The target is a Fur family transcriptional regulator from Streptomyces.

Target sequence: MNERTTPVLLRDVMDRFGDLGGRVRDRLHAQRLRATPARIAVMAALTDAPGVDRRDLAPAPAAATRAVPGHLTVLGLQRAVAGLGVPLDGATVYRTVTTLQELGLVHHVAIRDRAARYGLSDPAHHHAVCAECGTLRSVPAQQLAHLLDAAAGLADLAPQECGALTLHGRCAACRTGAARPPRSAGAPVRRDG

Starting binder sequence: MNYELITLFFLIPPGDDEDGEPVPVRVTLAVPKSQIRAERIEKFHRALAAQLREWIRRARRAR

In silico complex, binder last:
């Protein structure tokens, strides 16, 4: 008998998450997706993901910036949904985020390590990545909106989505360390040779 | 939709009188294909670099 997961009824998930569960269900239905327990649990876990310390990059607007959720790996999501009472195996989590990503509800960020991190696409935000340790923070779009709008206006461009700005730098901890120069940022895949 | 993803890279230096490390920035934009002109993209690149430099400078002063 395989005991890795216990079947979870949709009503139990909806009761567990309350208003958040309802909001997630409504967003899934707007995209013509069934509101399965896995989809609701993953969206709920991403809603609660730890956010970003806004002081690292720039003076932030008021408390609204604290509402931007952070990002989790598939393993982090698996742990988070299990802690919320909806245990899922990793394959189910991966398929779930892939489906949500295809419909624009979730996106991923590739970082120095090979584990992609997933987060909600709404509210709109940008990313800051430490080139040395791979720490990822969300930057609320409001913090950069004026800057991006001014540059787009000067260039006579109307970019459709401004949620893809990624700032690469060194976090405070890495700036105080005697770290060696970072290896090239980017692709997680390596080959011997 | 007829959009292309354009990736722009920046290395924002500190000012001549400032201490600090250059700040790398990567920006990906979804731009309508009808708006893709080398001159527009180059102008956006320069304008955004100027805005980022000022934004970073202000952030350093606020600390």

All structures and binding effects described here are computed, and none has been measured.

Q: The starting design has no reliable placement on the target, so its helix residue K43 has no known partners. What does K43M do?

A: It is expected to help, and the candidate becomes the running best. The binder now settles on the target, with M43 against target L154 and A155. Uncharged methionine probably suits this nonpolar patch better than lysine.

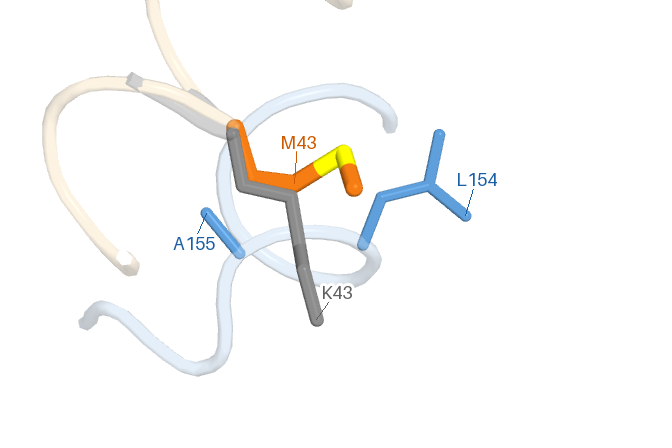
K43M beside target L154 and A155, with the old side chain gray, the new one orange and target residues blue. Throughout, dashed lines are the polar contacts of just the one model drawn; the text counts only contacts that most of the models share.

Q: Binder F44, in the helix, rests on target A151, A152, A155 and L157. The terminal R63 touches target A172 and lies near the like charge of R175. How does F44W+R63Q fare?

A: It is a far poorer predicted binder, with no dependable docking. Tryptophan may be too bulky for the space around the three alanines, though the two substitutions cannot be judged separately.

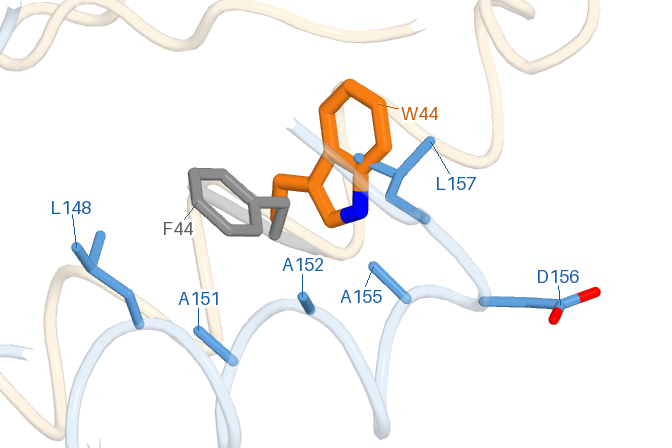
F44W overlaid on the earlier pose, near target A151, A152, A155 and L157.

Q: Binder P32 ends a strand and grazes target A158, while Q35, in the following loop, hydrogen-bonds to the A158 backbone. What about P32I+Q35N?

A: The pair is expected to hurt badly, and the placement becomes uncertain. Asparagine may be too short for the hydrogen bond, or the turn may need proline's rigidity.

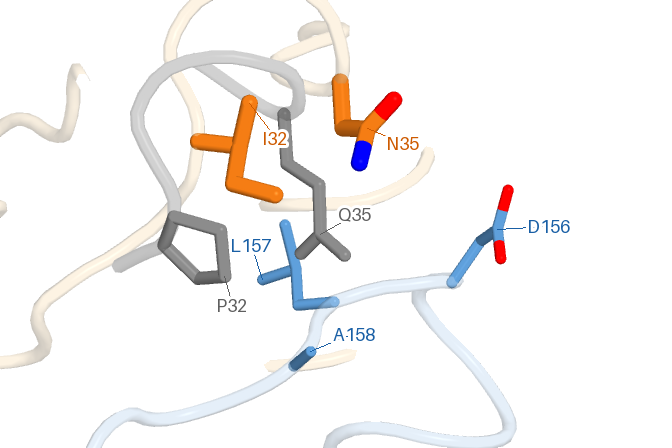
P32I+Q35N near target D156, L157 and A158.

Q: R40, in the binder's helix, forms a salt bridge with target D156, hydrogen-bonds to its backbone and leans on D156 and L157. What follows from R40V?

A: A much poorer predicted binder, without a settled position. Valine has no charge, no side-chain donor and little reach, so it probably removes a polar anchor.

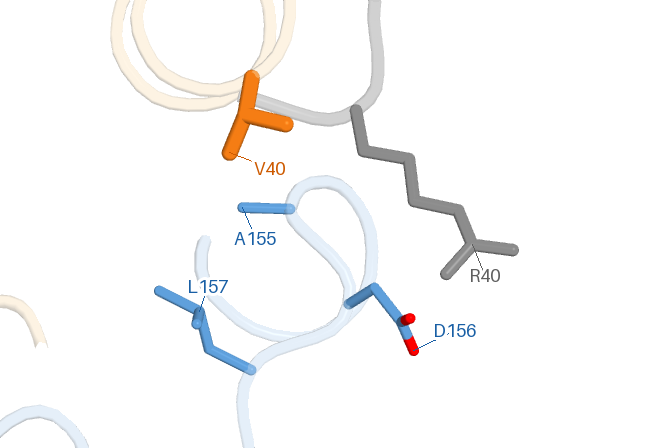
R40V beside target A155, D156 and L157.

Q: How does F44H, on its own, change the binder ring that lies on target A151, A152, A155 and L157?

A: It is expected to hurt greatly, leaving no credible arrangement of the complex. Histidine is also aromatic, but it is smaller and more polar, and these target side chains offer its nitrogens no partners.

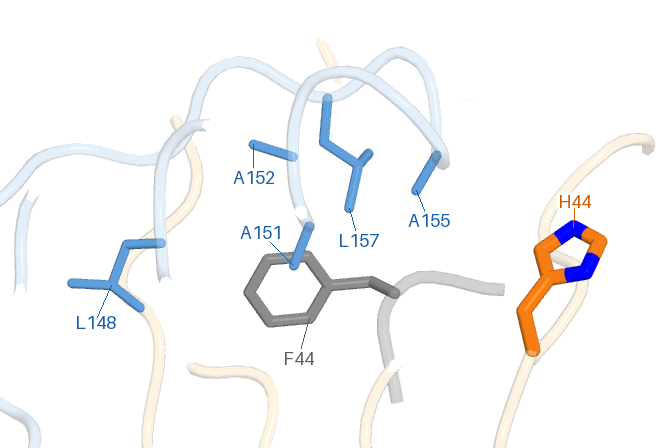
F44H overlaid on the earlier pose, near target A151, A152, A155 and L157.

Q: One helical turn along, binder L48 nestles against target L147, L148 and A151. What does L48N do?

A: This candidate is a poorer predicted binder and has no reliable placement. Burying an amide against hydrocarbon likely costs hydration with little in return, and asparagine is also a weak helix former.

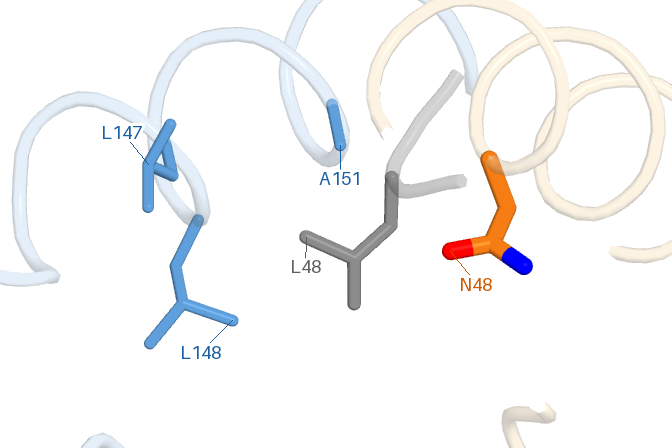
L48N overlaid on the earlier pose, near target L147, L148 and A151.

Q: Binder L52, another turn along, only brushes target L167. What is the effect of L52I?

A: It is expected to hurt, and the docking becomes doubtful. So light a contact does not explain this. Isoleucine branches next to the backbone, which may disturb the helix or the binder's own core.

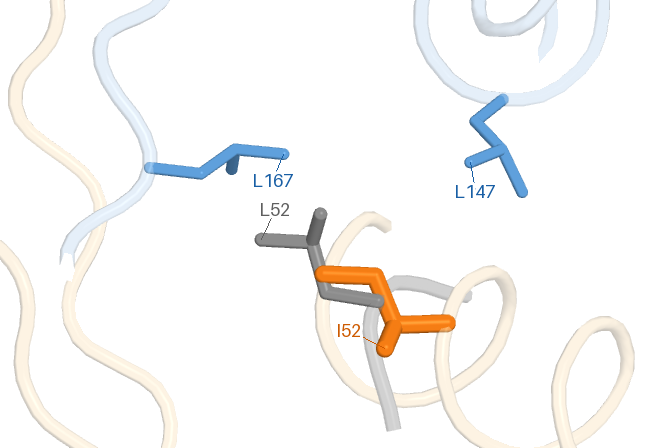
L52I near target L147 and L167.

Q: Binder Q35 hydrogen-bonds to the backbone of target A158. How does Q35L fare?

A: The result is a poorer predicted binder with no clear position. Leucine's side chain cannot hydrogen-bond, which suggests that glutamine's amide helps secure this loop.

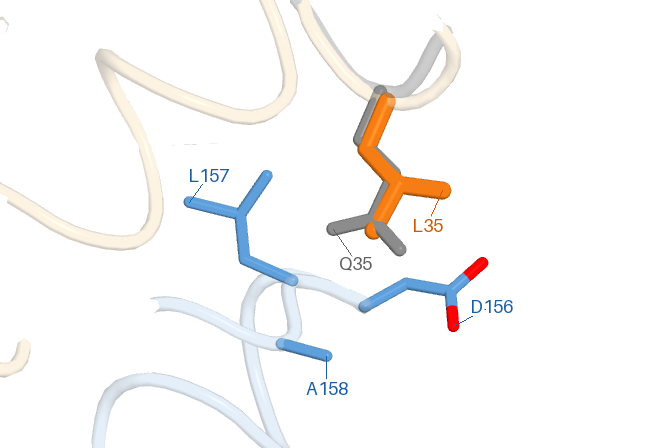
Q35L overlaid on the earlier pose, near target D156, L157 and A158.

Q: R26, in the binder's second strand, pairs backbone to backbone with target T166 and hydrogen-bonds to H168. What happens with R26T?

A: It is expected to help, and it joins K43M in the running best. T26 keeps both interactions. Elsewhere, binder L5 gains target Q101 and E102 and binder T28 gains H108, while binder F44 loses A155. Threonine favors extended backbones, so it may steady the pairing of the two strands.

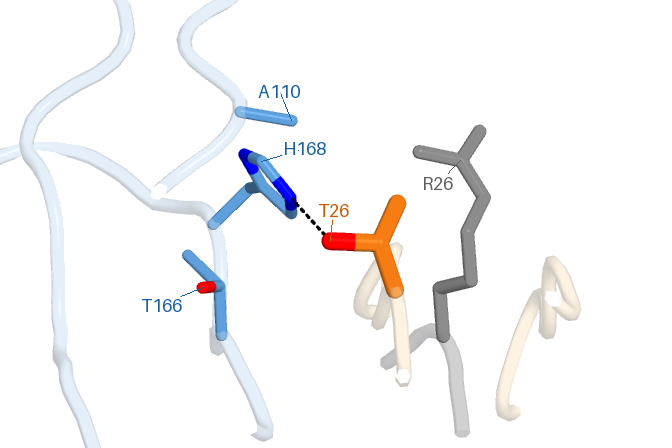
R26T near target A110, T166 and H168.

Q: Binder I41, in the helix, makes only glancing contact with target L157. What does I41F bring?

A: A far poorer predicted binder. F41 finds no lasting partner on the target. Binder M43 and F44 pick up target L154 and A155, respectively, but binder A30 loses its backbone bond to Q160, P32 leaves A158 and Q35 leaves L157. The larger ring may displace the end of the strand and its loop.

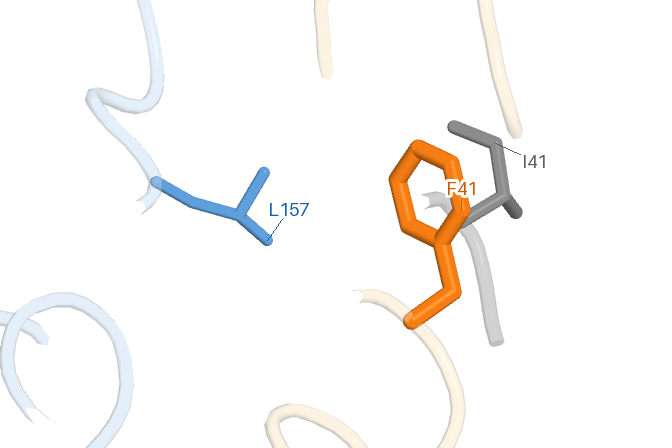
I41F beside target L157.

Q: Binder Q35 now lies against target L157 and A158 and bonds to the A158 backbone, while binder L48 covers target L147, L148 and A151. What about Q35L+L48D?

A: Together they are expected to hurt severely, and no trustworthy docking remains. Q35L was already unfavorable alone in an earlier design. Aspartate probably adds the cost of burying a charge among nonpolar residues.

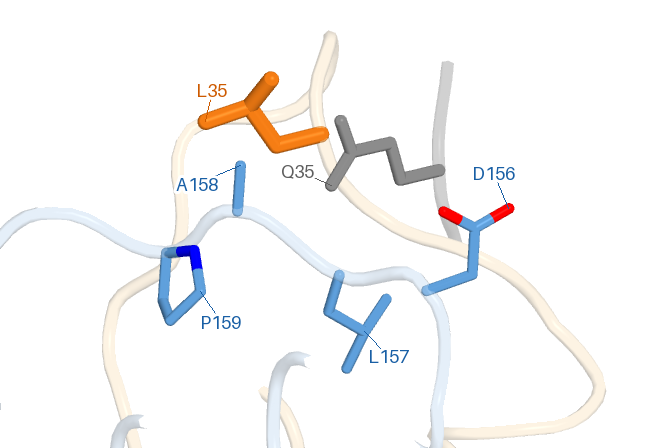
Q35L overlaid on the earlier pose, near target D156, L157, A158 and P159.

Q: Binder T26 pairs with the backbone of target T166 and hydrogen-bonds to H168. How does T26Q compare?

A: It is a much poorer predicted binder, and it sits differently on the target. Q26 touches target H168 and takes over the backbone bond that binder P24 made there. Binder L5 loses target Q101 and E102, although M43 and F44 gain contacts. The strand seems to slip out of register, which suggests that short, branched threonine holds it better than a long side chain.

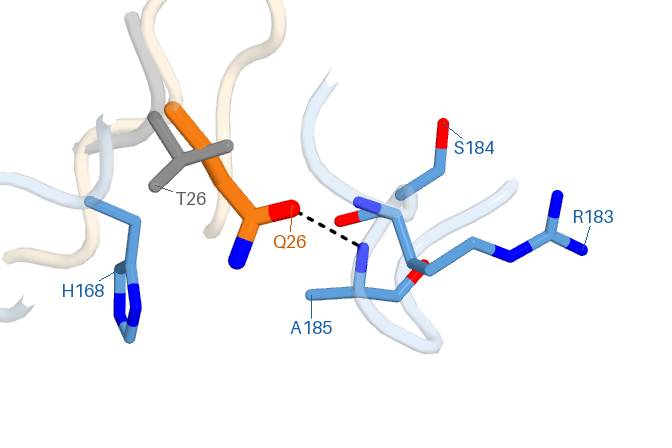
T26Q near target H168, R183, S184 and A185, with the old binder overlaid on the new pose.

Q: In the same binder strand, P24 touches target H168 and pairs with its backbone, and L29 rests on target P159. What does P24Y+L29N do?

A: This combination is expected to hurt, and the binder moves. Y24 keeps the H168 interactions, N29 bonds to the backbone of target E161 and C162, and binder E21 gains a salt bridge with target R170. However, binder Y3, V25 and A30 lose target Q160, L165 and E102, respectively. The new polar bonds may not repay the lost packing, but neither substitution can be singled out.

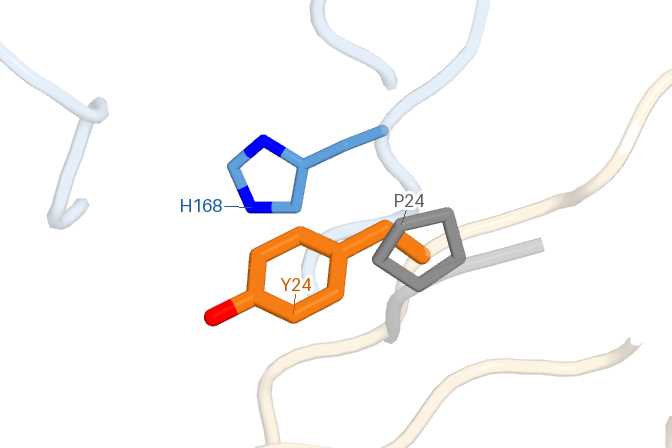
P24Y beside target H168.

Q: Binder V27, in the middle of that strand, touches target L165. What is the effect of V27Y?

A: It gives a far better predicted binder and is carried into the running best. Y27 spreads over target L148, G163, A164 and L165, and binder F44 regains A155. Binder A30, P32 and L48 lose target E102, A158 and L147, respectively. The ring likely fills space between the target's strand and helix that valine could not reach.

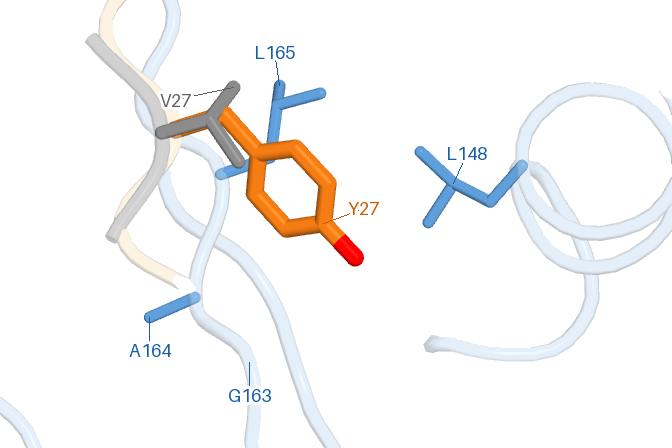
V27Y among target L148, G163, A164 and L165.

Q: With binder Y27 lying across target L148, G163, A164 and L165, what does Y27F do?

A: Removing the hydroxyl is expected to hurt. F27 touches the same residues, and binder T26 loses its packing against target H168. The hydroxyl seems to matter, but it shows no hydrogen bond to the target, so the contacts leave the reason open.

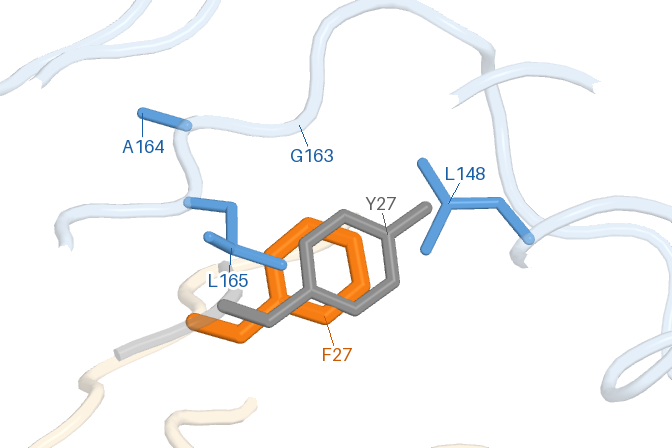
Y27F among target L148, G163, A164 and L165.

Q: Binder F44 covers target A151, A152, A155 and L157, and binder L48 touches L148 and A151. How does F44L+L48H fare?

A: The candidate is a far poorer predicted binder. L44 reaches only target A155 and L157, and H48 only A151. Both positions cover less nonpolar surface, so either or both may be responsible.

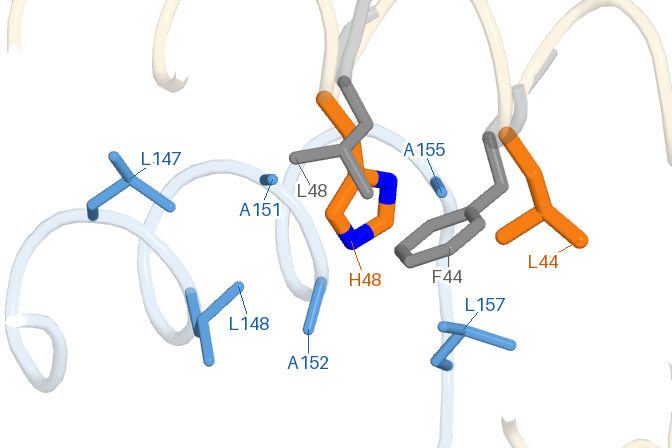
F44L+L48H near target L147, L148, A151, A152, A155 and L157.

Q: Binder A30, in the second strand, touches target Q160 and pairs with its backbone, while R63 has no persistent partner on the target. What about A30L+R63Q?

A: The pair is expected to help, and both enter the running best. L30 keeps the Q160 interactions and also reaches target C162. Q63 grazes target R175, and binder T26 loses packing against H168. Leucine may add buried surface, and glutamine may ease repulsion near R175, but neither was tested alone.

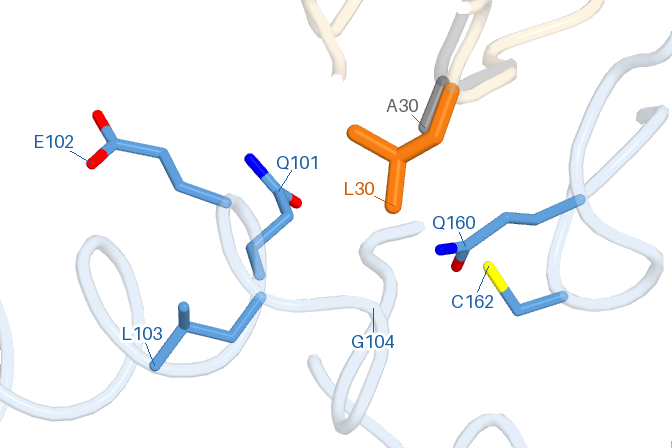
A30L near target Q101, E102, L103, G104, Q160 and C162.

That candidate is the best overall. It carries K43M+R26T+V27Y+A30L+R63Q and is a far better predicted binder than the start, with a confidently modelled interface.

Final binder sequence: MNYELITLFFLIPPGDDEDGEPVPVTYTLLVPKSQIRAERIEMFHRALAAQLREWIRRARRAQ

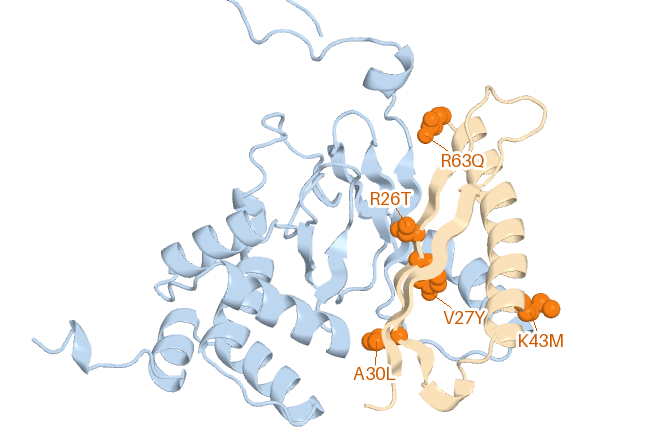
The final complex, with the target pale blue, the binder pale orange and side chains that differ from the start as orange spheres.

The predictions favor a binder that lays a strand along the target's Q160 to H168 stretch and a helix over the nonpolar surface beside it. The strand is held by backbone bonds from binder positions 24, 26, 28 and 30. Threonine is preferred at 26, and tyrosine at 27, where it reaches target L148. Leucine at 30 is favored jointly with glutamine at 63.

On the binder's helix, the predictions favor methionine at 43, phenylalanine at 44 and leucine at 48 and 52, facing the target's leucines and alanines. Further along, binder W55 contacts target V139, L144, L147 and L167, though it was never varied. At the edge of this surface, binder R40 supplies a positive charge for target D156, and Q35 an amide for the A158 backbone.

The predictions disfavor polar or charged side chains at binder positions 44 and 48, a bulky ring at 41, isoleucine at 52, long side chains at 26, and nonpolar replacements at 35 or 40.